The target was coenzyme PQQ synthesis protein D (PqqD) from Actinomycetes.

Target sequence: MEAMSKIALASHVVCRNTSGSLRMLFDRDKGVMYELNESASSVVGLLAERPQTLEELLDALTQEYDAPRNVLAEDVALLIEDFRNAGLVEVETVNREA

Starting antibody Fv, numbered sequentially along each chain: VH: QVQLVQSGSELKKPGASVKVSCKASGYTFTDHYMHWVRQAPGQGLEWMGWIDAETGETTYADDFKGRFVFSLDTSVSTAYLQISSLKAEDTAVYYCAREDEDILEVDYWGQGTLVTVSS VL: DIVMTQSPLSLPVTPGEPASISCKSSQSYEGEGVVSDILAWYLQKPGQSPQLLIYWISNRASGVPDRFSGSGSGTDFTLKISRVEAEDVGVYYCKQRAKHSAFGQGTKLEIK

Predicted structure:
Amino acid sequence: MEAMSKIALASHVVCRNTSGSLRMLFDRDKGVMYELNESASSVVGLLAERPQTLEELLDALTQEYDAPRNVLAEDVALLIEDFRNAGLVEVETVNREA
Amino acid sequence: QVQLVQSGSELKKPGASVKVSCKASGYTFTDHYMHWVRQAPGQGLEWMGWIDAETGETTYADDFKGRFVFSLDTSVSTAYLQISSLKAEDTAVYYCAREDEDILEVDYWGQGTLVTVSS
Amino acid sequence: DIVMTQSPLSLPVTPGEPASISCKSSQSYEGEGVVSDILAWYLQKPGQSPQLLIYWISNRASGVPDRFSGSGSGTDFTLKISRVEAEDVGVYYCKQRAKHSAFGQGTKLEIK
Repeated sequence: MEAMSKIALASHVVCRNTSGSLRMLFDRDKGVMYELNESASSVVGLLAERPQTLEELLDALTQEYDAPRNVLAEDVALLIEDFRNAGLVEVETVNREA
Repeated sequence: QVQLVQSGSELKKPGASVKVSCKASGYTFTDHYMHWVRQAPGQGLEWMGWIDAETGETTYADDFKGRFVFSLDTSVSTAYLQISSLKAEDTAVYYCAREDEDILEVDYWGQGTLVTVSS
Repeated sequence: DIVMTQSPLSLPVTPGEPASISCKSSQSYEGEGVVSDILAWYLQKPGQSPQLLIYWISNRASGVPDRFSGSGSGTDFTLKISRVEAEDVGVYYCKQRAKHSAFGQGTKLEIK
């Protein structure tokens, strides 16, 4: 995943808080709900505010978690790929016009 | 309190058009989908589709693609159902119904609008 | 599209007795992390608009008495009324929500 790619919740996916810092995702197209663990909830919470790059996610997460950035980067990349395969997020390369 | 108030009953001839209105109050109109549901006399509920009040995006059930058009006027918190080229089998009560964005289920219904199509 | 099949279509009940209504969906999504399907039950009392009873298979909507309960998994769902009261008469519908939604045919509950 390129550091400049924008990651967003799919347009049919809705995020809702459950208790404390935990969140759920609702896939309105498939008609199903997903329960998220604490770290996935943190990532999804950031995506729910606005589309993010991997670097933006890591900047926020390194303020929240006491783990090396490269470990967080690997974990977040795996999470995003799982979500993309499930249709919960979209990943777009940001294009700049000249 | 949430209310959906629909326009009054309509008597139409085959080939005419009708536009049913659904005025919402008591909530932020653009936060919720609006569904349309048909009920022919003596029959069950039939889901027609929804419109996203924020974006105007629509989804229609397969049997309602074509002559049935959903629209909005967000300045007056109102959803519309327009039916063109009316047929006798369009005779039914038409409901608007709000989908709650938190539970993703229809929770409030309009009172229904009877449309009668007769020669 | 989703097809929801209810049984029975007609349900005469003696007041105070239990009632049970079955709903079967033509569609189920299963996958890692999936917790629930978006399935609901509605009651349409005579001459009234439908009202929500149960959402997310088993959650009672606000103001719904605890004699109503929902359950199910996969494609099979059940609404139960532990003790039927006269005010419970009407037509009950299950509904599944995905990109498209679908209602069951309805079950008419009446006092015999």

All structures and binding effects described here were predicted by a model, and none is an experimental finding.

The first variant carried light-chain A98G in CDR-L3. The starting design could not be placed reliably on the target, so A98 had no assignable contacts. The replacement seemed to leave predicted affinity about where it was. Removing the methyl group did not settle the binding mode, and the starting design remained the current lead.

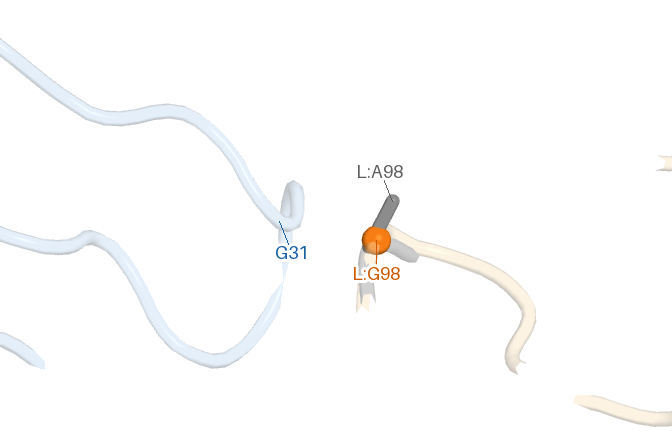
Light-chain A98G near target G31, with the old binder overlaid on the new pose; close-ups show old side chains in gray, new ones in orange and target residues in blue. The close-ups each come from a single predicted structure, whose polar contacts are dashed; only those that persist from model to model count as bonds in the text.

Light-chain R97Q changed the neighboring residue, whose contacts were also undefined. Once it was introduced, the antibody became a far tighter binder in the prediction, and this variant became the current lead. A credible pose emerged, with Q97 just brushing target R28 and G31. The gain probably came from removing a positive charge that would have repelled R28.

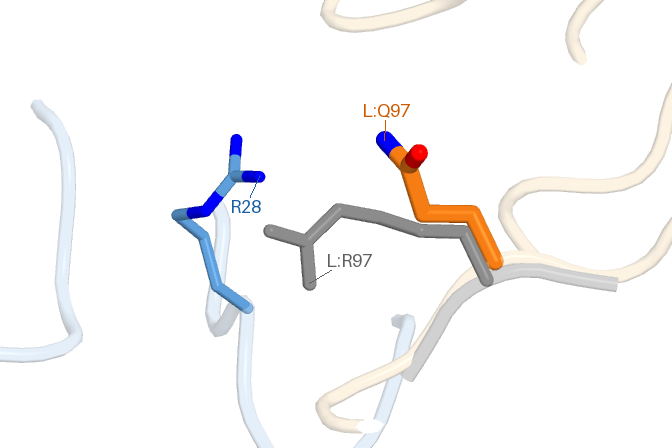
Light-chain R97Q with target R28.

Heavy-chain I103D replaced a CDR-H3 isoleucine that only grazed target F26. Taken on its own, it was predicted to disfavor binding and was not kept. D103 formed a salt bridge with target R16, and light-chain W56 also packed against that arginine. However, heavy-chain E101 lost its backbone hydrogen bond to R16, while light-chain Y29 and V35 lost their packing on target K30 and M33, respectively. The new charge pair apparently did not repay those losses.

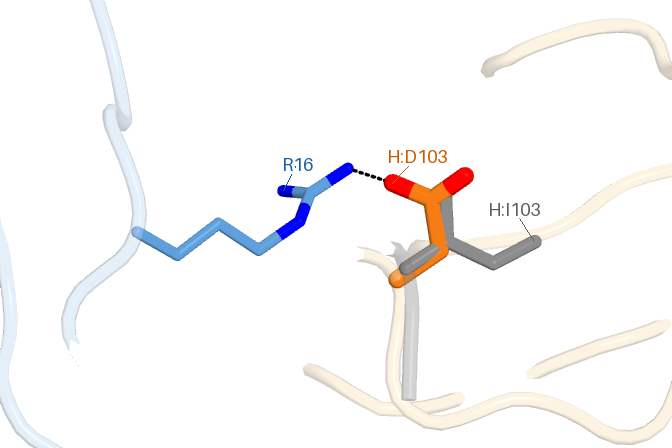
Heavy-chain I103D with target R16, the old binder overlaid on the new pose.

Heavy-chain I103V/light-chain G33M shortened the same isoleucine and enlarged a CDR-L1 glycine lying at the edge of target M33, Y34 and E35. The change seemed to hurt modelled binding, and the current lead stood. V103 made no consistent target contact, while the new methionine lay against target Y34 and F83. That added hydrophobic contact brought no net benefit, though neither replacement could be blamed separately.

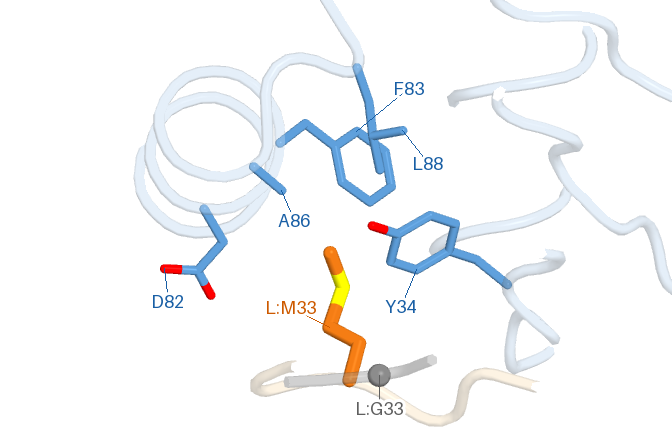
Light-chain G33M with target Y34, D82, F83, A86 and L88.

Heavy-chain E101Q/D102G removed neighboring acids from CDR-H3. E101 had made a backbone hydrogen bond to target R16, which D102 scarcely reached. In this model, the pair left the antibody about as good at binding as before, and it was not adopted. Both Q101 and G102 made backbone hydrogen bonds to R16. Light-chain W56 gained packing on R16, and light-chain I57 took over from V35 against target M33. These contacts may have offset the lost charge.

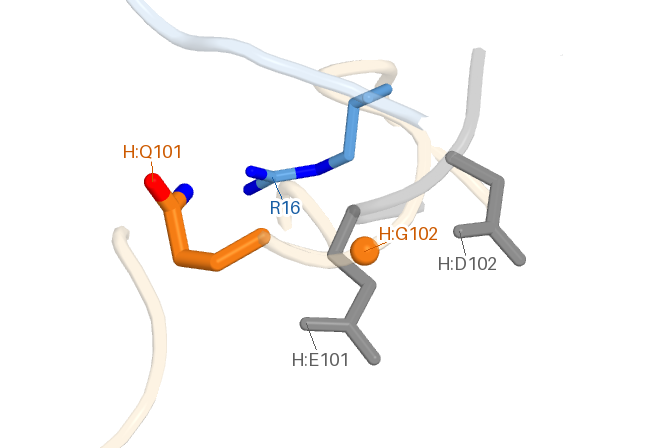
Heavy-chain E101Q/D102G with target R16.

Light-chain W56D replaced a CDR-L2 tryptophan that rested on target F26 and M33. Relative to the current lead, predicted binding deteriorated. The pose shifted, with D56 forming a salt bridge to target R16 and heavy-chain L104 packing on the same residue. Heavy-chain E101 lost its backbone hydrogen bond to R16, and light-chain I38 lost both its backbone bond and its packing with target G31. The indole probably helped hold the antibody in register by covering a hydrophobic patch, which a small acid could not do.

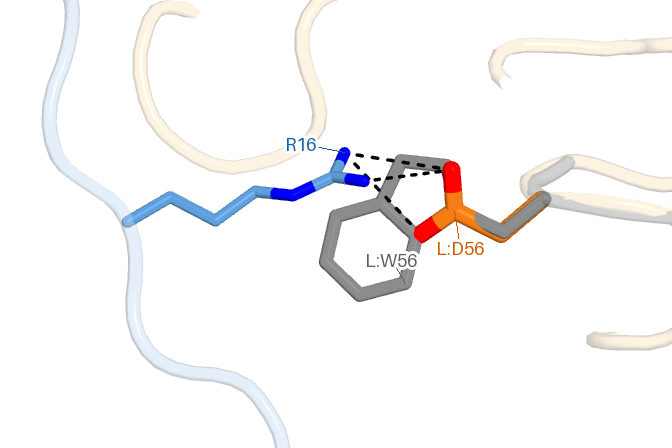
Light-chain W56D with target R16, the old binder overlaid on the new pose.

Light-chain Y29S/K99E altered CDR-L1 and CDR-L3 together. Y29 had lain against target K30 and V32, while K99 had packed on target D29 and made backbone-to-backbone hydrogen bonds with R28 and D29. The pair seemed to leave computed affinity far lower, and no reliable pose remained. Serine may have given up useful packing, and glutamate may have been repelled by D29, but their effects were not separated.

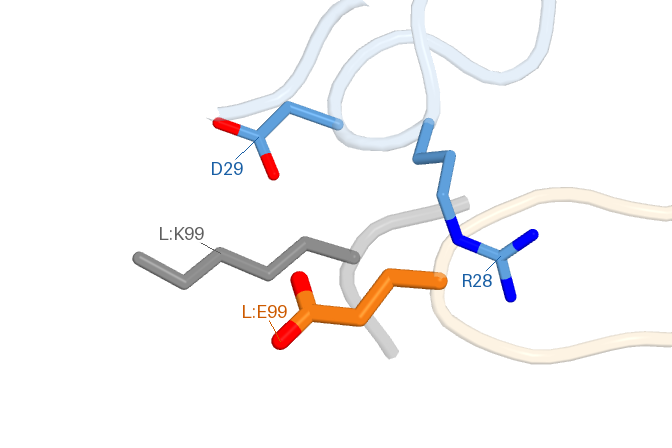
Light-chain K99E with target R28 and D29.

Heavy-chain E99R reversed the charge of a CDR-H3 residue that formed a salt bridge with target R28. With it in place, the antibody became a far weaker predicted binder. The complex could no longer be modelled with confidence, most likely because an attraction to R28 had become a repulsion. This agreed with the earlier benefit of removing light-chain R97 from the same neighborhood.

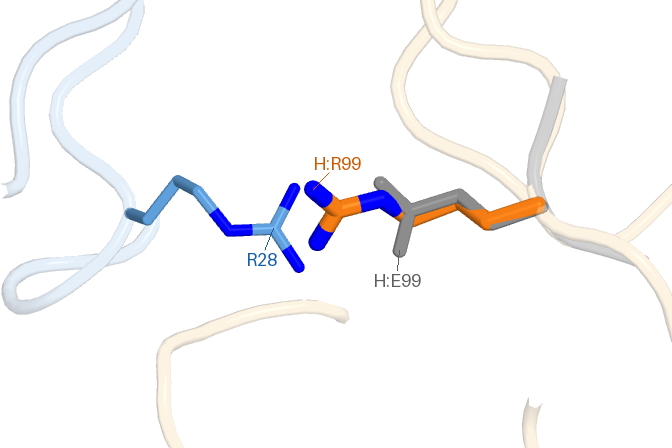
Heavy-chain E99R with target R28, the variant overlaid on the earlier pose.

Heavy-chain L104F/light-chain Y29R replaced a CDR-H3 leucine seated on target V14 and F26, along with the tyrosine against target K30 and V32. Taken together, the replacements appeared roughly binding-neutral in the model and were not carried forward. F104 kept the leucine's partners and also reached target R16. R29 still packed on V32 and hydrogen-bonded to the K30 backbone. Each may have been an adequate substitute, or a gain at one site may have masked a loss at the other.

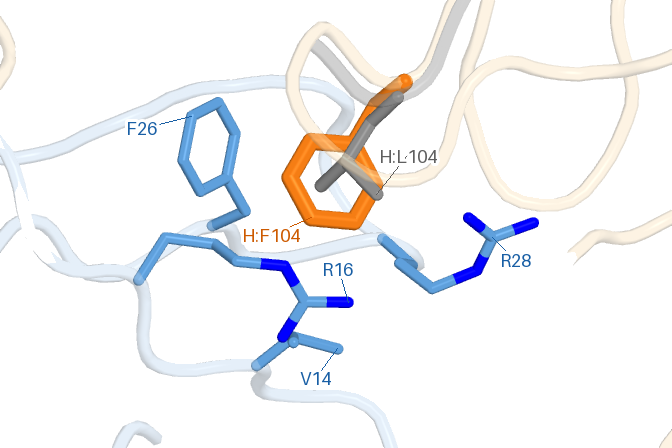
Heavy-chain L104F with target V14, R16, F26 and R28.

Heavy-chain L104Q/light-chain A98G made that leucine polar and trimmed an alanine in faint contact with target R28 through G31. The change seemed to help predicted binding greatly, and the variant became the current lead, with light-chain R97Q retained. Q104 preserved the packing on target V14 and F26 and added a hydrogen bond to R28, while G98 stayed marginal. Heavy-chain E101 gained packing and a salt bridge with target R16. Light-chain Q97 now packed on R28, although light-chain K99 lost its backbone bond there.

Glutamine plausibly suited a site where hydrophobic surface adjoined an arginine, since it offered both methylene groups and an amide. Still, A98G had been tested alone only in a design without a settled pose, so the credit belonged to the pair.

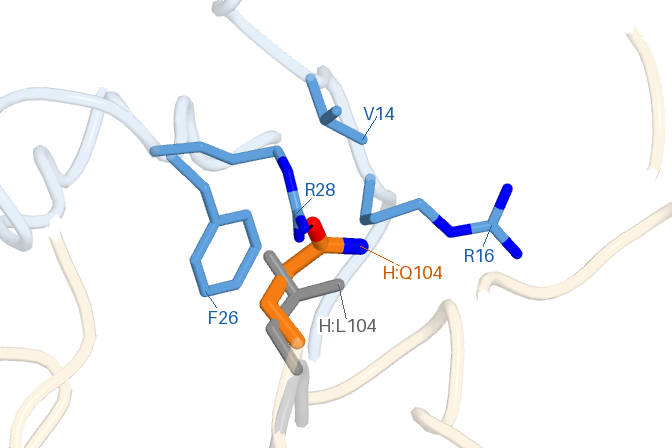
Heavy-chain L104Q with target V14, R16, F26 and R28.

Light-chain Y29L replaced the tyrosine, which in the current lead packed on target K30. In this model, it appeared to leave the antibody worse at binding the target. L29 only skimmed K30, G31 and V32. Light-chain Q96 gained a hydrogen bond to the target G31 backbone, but light-chain Q97 lost its packing on target R28. Leucine may have lacked the reach or polarity to engage this loop.

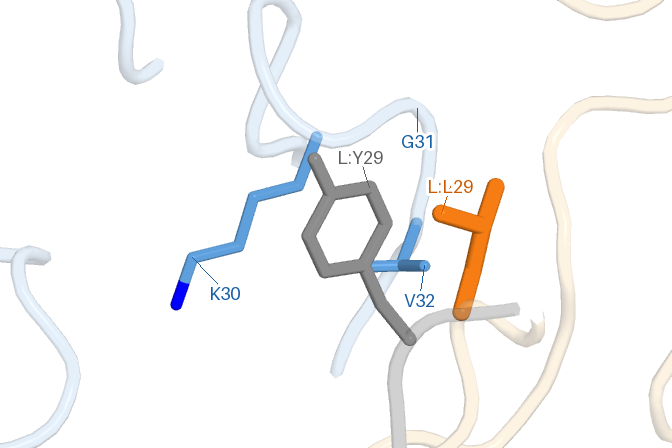
Light-chain Y29L with target K30, G31 and V32.

Heavy-chain E99Q neutralized the glutamate paired with target R28. Against the current lead, computed binding deteriorated sharply. Q99 hardly contacted R28, and light-chain Q97 and V35 lost their packing on target R28 and M33, respectively. New hydrogen bonds to R28 from heavy-chain Y33 and the light-chain K99 backbone did not compensate. Because glutamine is close to glutamate in shape, this result and E99R together pointed to the negative charge as the important feature.

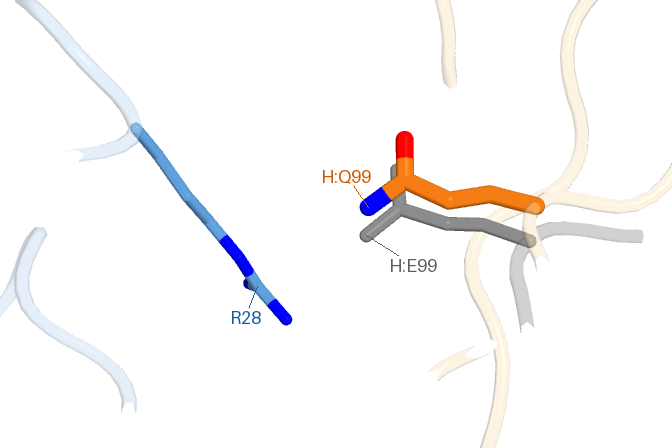
Heavy-chain E99Q with target R28.

Light-chain Y29R/D37L replaced the tyrosine on target K30 and a CDR-L1 aspartate that lightly touched target G31 and V32. The pair seemed to leave predicted affinity much lower, with no dependable pose. Y29R had been tolerated earlier, which cast suspicion on D37L, perhaps through an effect on loop shape. That earlier test involved a different lead and partner replacement, however, so the cause stayed uncertain.

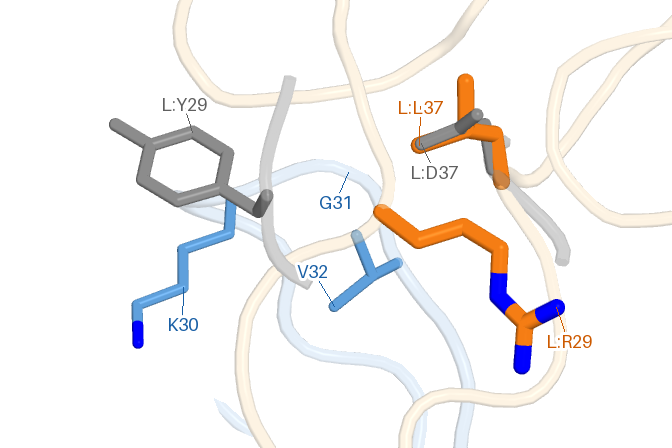
Light-chain Y29R/D37L with target K30, G31 and V32.

Light-chain I38T changed a CDR-L1 residue that nestled against target F26, G31 and V32 and shared a backbone hydrogen bond with G31. Once threonine was introduced, the antibody became a far weaker binder in the model and had no well-defined placement. Threonine is also beta-branched but is smaller and polar, suggesting that hydrophobic bulk was needed to support the backbone pairing.

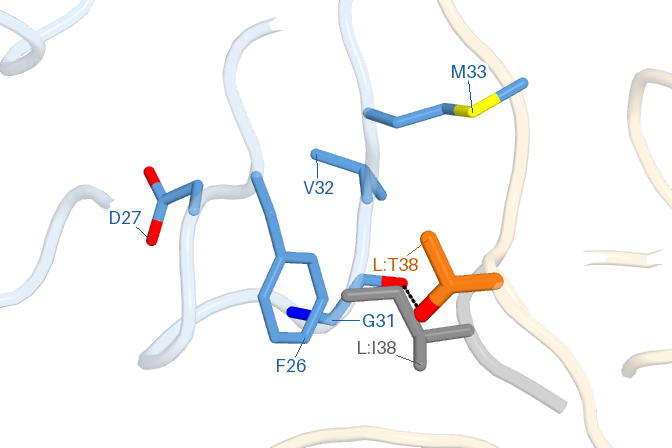
Light-chain I38T with target F26, D27, G31, V32 and M33.

Light-chain Y29F removed only the hydroxyl from the tyrosine lying on target K30. By itself, it appeared to disfavor predicted binding strongly. F29 packed on target V32 instead, and light-chain Q97 lost its packing on target R28. A polar tip may have kept this side chain directed toward K30, which would also fit the leucine result and the one case in which arginine was tolerated. The contacts did not explain why phenylalanine cost more than leucine.

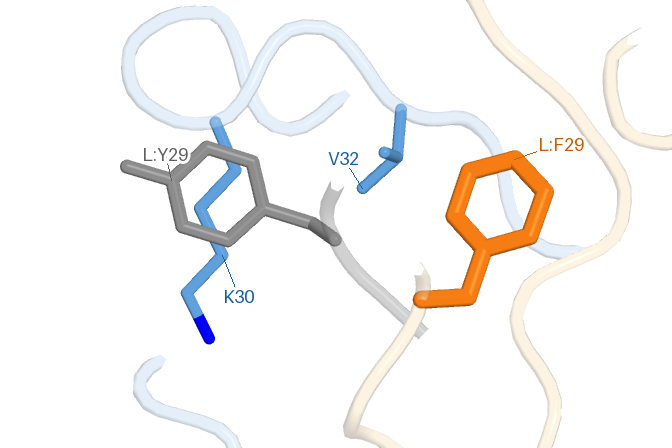
Light-chain Y29F with target K30 and V32.

Light-chain G33N added a side chain to the glycine bordering target M33, Y34 and E35. The change seemed to hurt computed binding. N33 gained packing on Y34, so the contacts did not account for the decline. Along with the variant containing G33M, this suggested that CDR-L1 benefited from glycine's backbone freedom here.

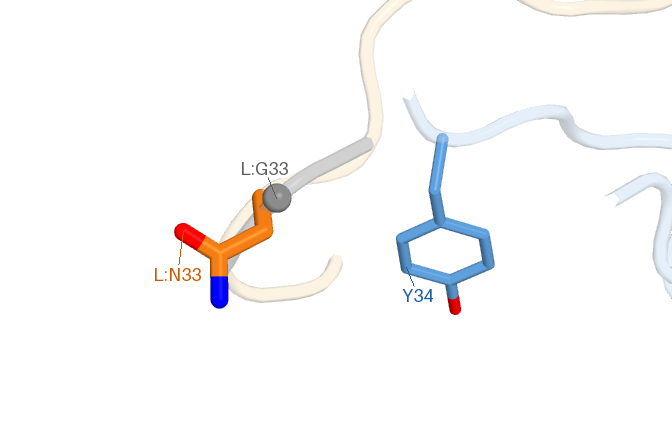
Light-chain G33N with target Y34.

Light-chain V34I lengthened a CDR-L1 valine that sat against target V32 and Y34. In this model, it left the antibody far worse at binding, and no trustworthy pose was found. The site may have been too snug for an extra carbon, although without a pose this could not be checked.

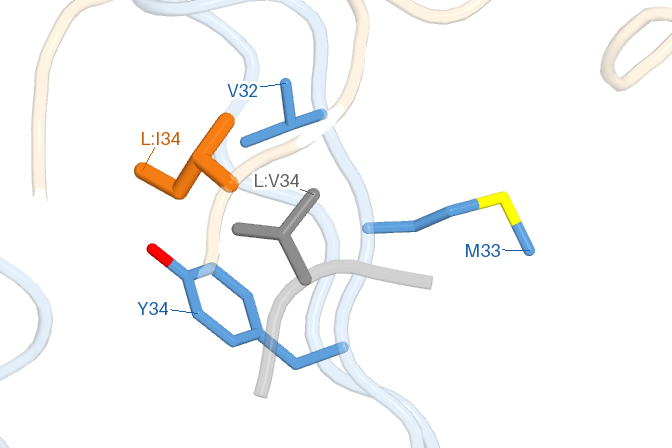
Light-chain V34I with target V32, M33 and Y34, the variant overlaid on the earlier pose.

Light-chain S36Y enlarged a CDR-L1 serine that packed on target M33 and paired with it backbone to backbone. Compared with the current lead, predicted binding deteriorated greatly. Y36 kept those contacts and reached target E35, but its neighbors rearranged. Light-chain V34 left target V32 and Y34 for packing and a backbone bond with E35, light-chain V35 gained packing on V32, and heavy-chain E101 lost its packing on target R16. The bulky ring probably pushed the loop into a less favorable alignment along the target strand.

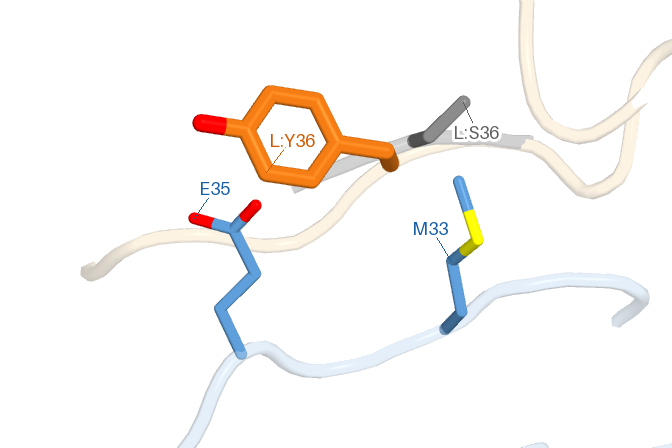
Light-chain S36Y with target M33 and E35.

The best design overall carried heavy-chain L104Q and light-chain R97Q/A98G. It was predicted to bind far better than the starting design, with moderate confidence in the modelled interface.

Final sequence: VH: QVQLVQSGSELKKPGASVKVSCKASGYTFTDHYMHWVRQAPGQGLEWMGWIDAETGETTYADDFKGRFVFSLDTSVSTAYLQISSLKAEDTAVYYCAREDEDIQEVDYWGQGTLVTVSS VL: DIVMTQSPLSLPVTPGEPASISCKSSQSYEGEGVVSDILAWYLQKPGQSPQLLIYWISNRASGVPDRFSGSGSGTDFTLKISRVEAEDVGVYYCKQQGKHSAFGQGTKLEIK

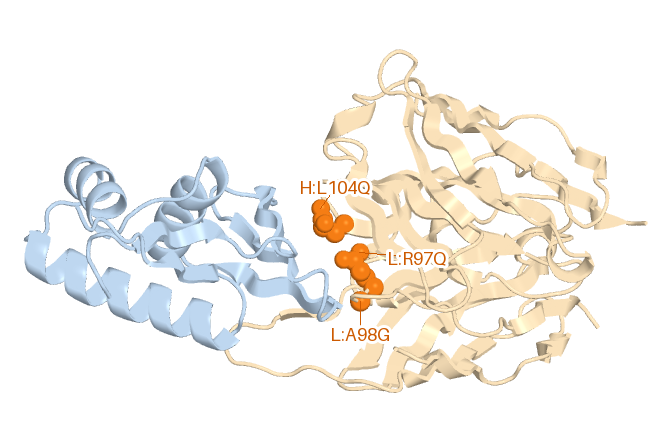
The final complex, with the target in pale blue, the antibody in pale orange and the side chains that differ from the start as orange spheres.

Overall, the predictions favored an acidic and polar setting for target R28. This meant glutamate at heavy-chain 99, glutamine rather than arginine at light-chain 97, and heavy-chain Y33 packed alongside. Heavy-chain Q104, introduced together with light-chain G98, hydrogen-bonded to R28 while covering target V14 and F26. Heavy-chain E101 and D102 formed salt bridges with target R16 in the final model, although their charges had been dispensable in an earlier lead.

The predictions also favored a closely fitted CDR-L1 along target G31 to E35. Light-chain V35 and S36 paired with the backbone of target M33, and light-chain I38 with that of G31, while light-chain K99 extended the pairing to target D29. The preferred light-chain residues were tyrosine at 29, glycine at 33, valine at 34 and a small serine at 36, with hydrophobic I38 and W56 covering the surface around target F26. The changes to avoid were positive charge near R28, loss of its acidic partner, purely nonpolar replacements at light-chain 29, added bulk at light-chain 33, 34 or 36, and trading hydrophobic contact for a new salt bridge to R16.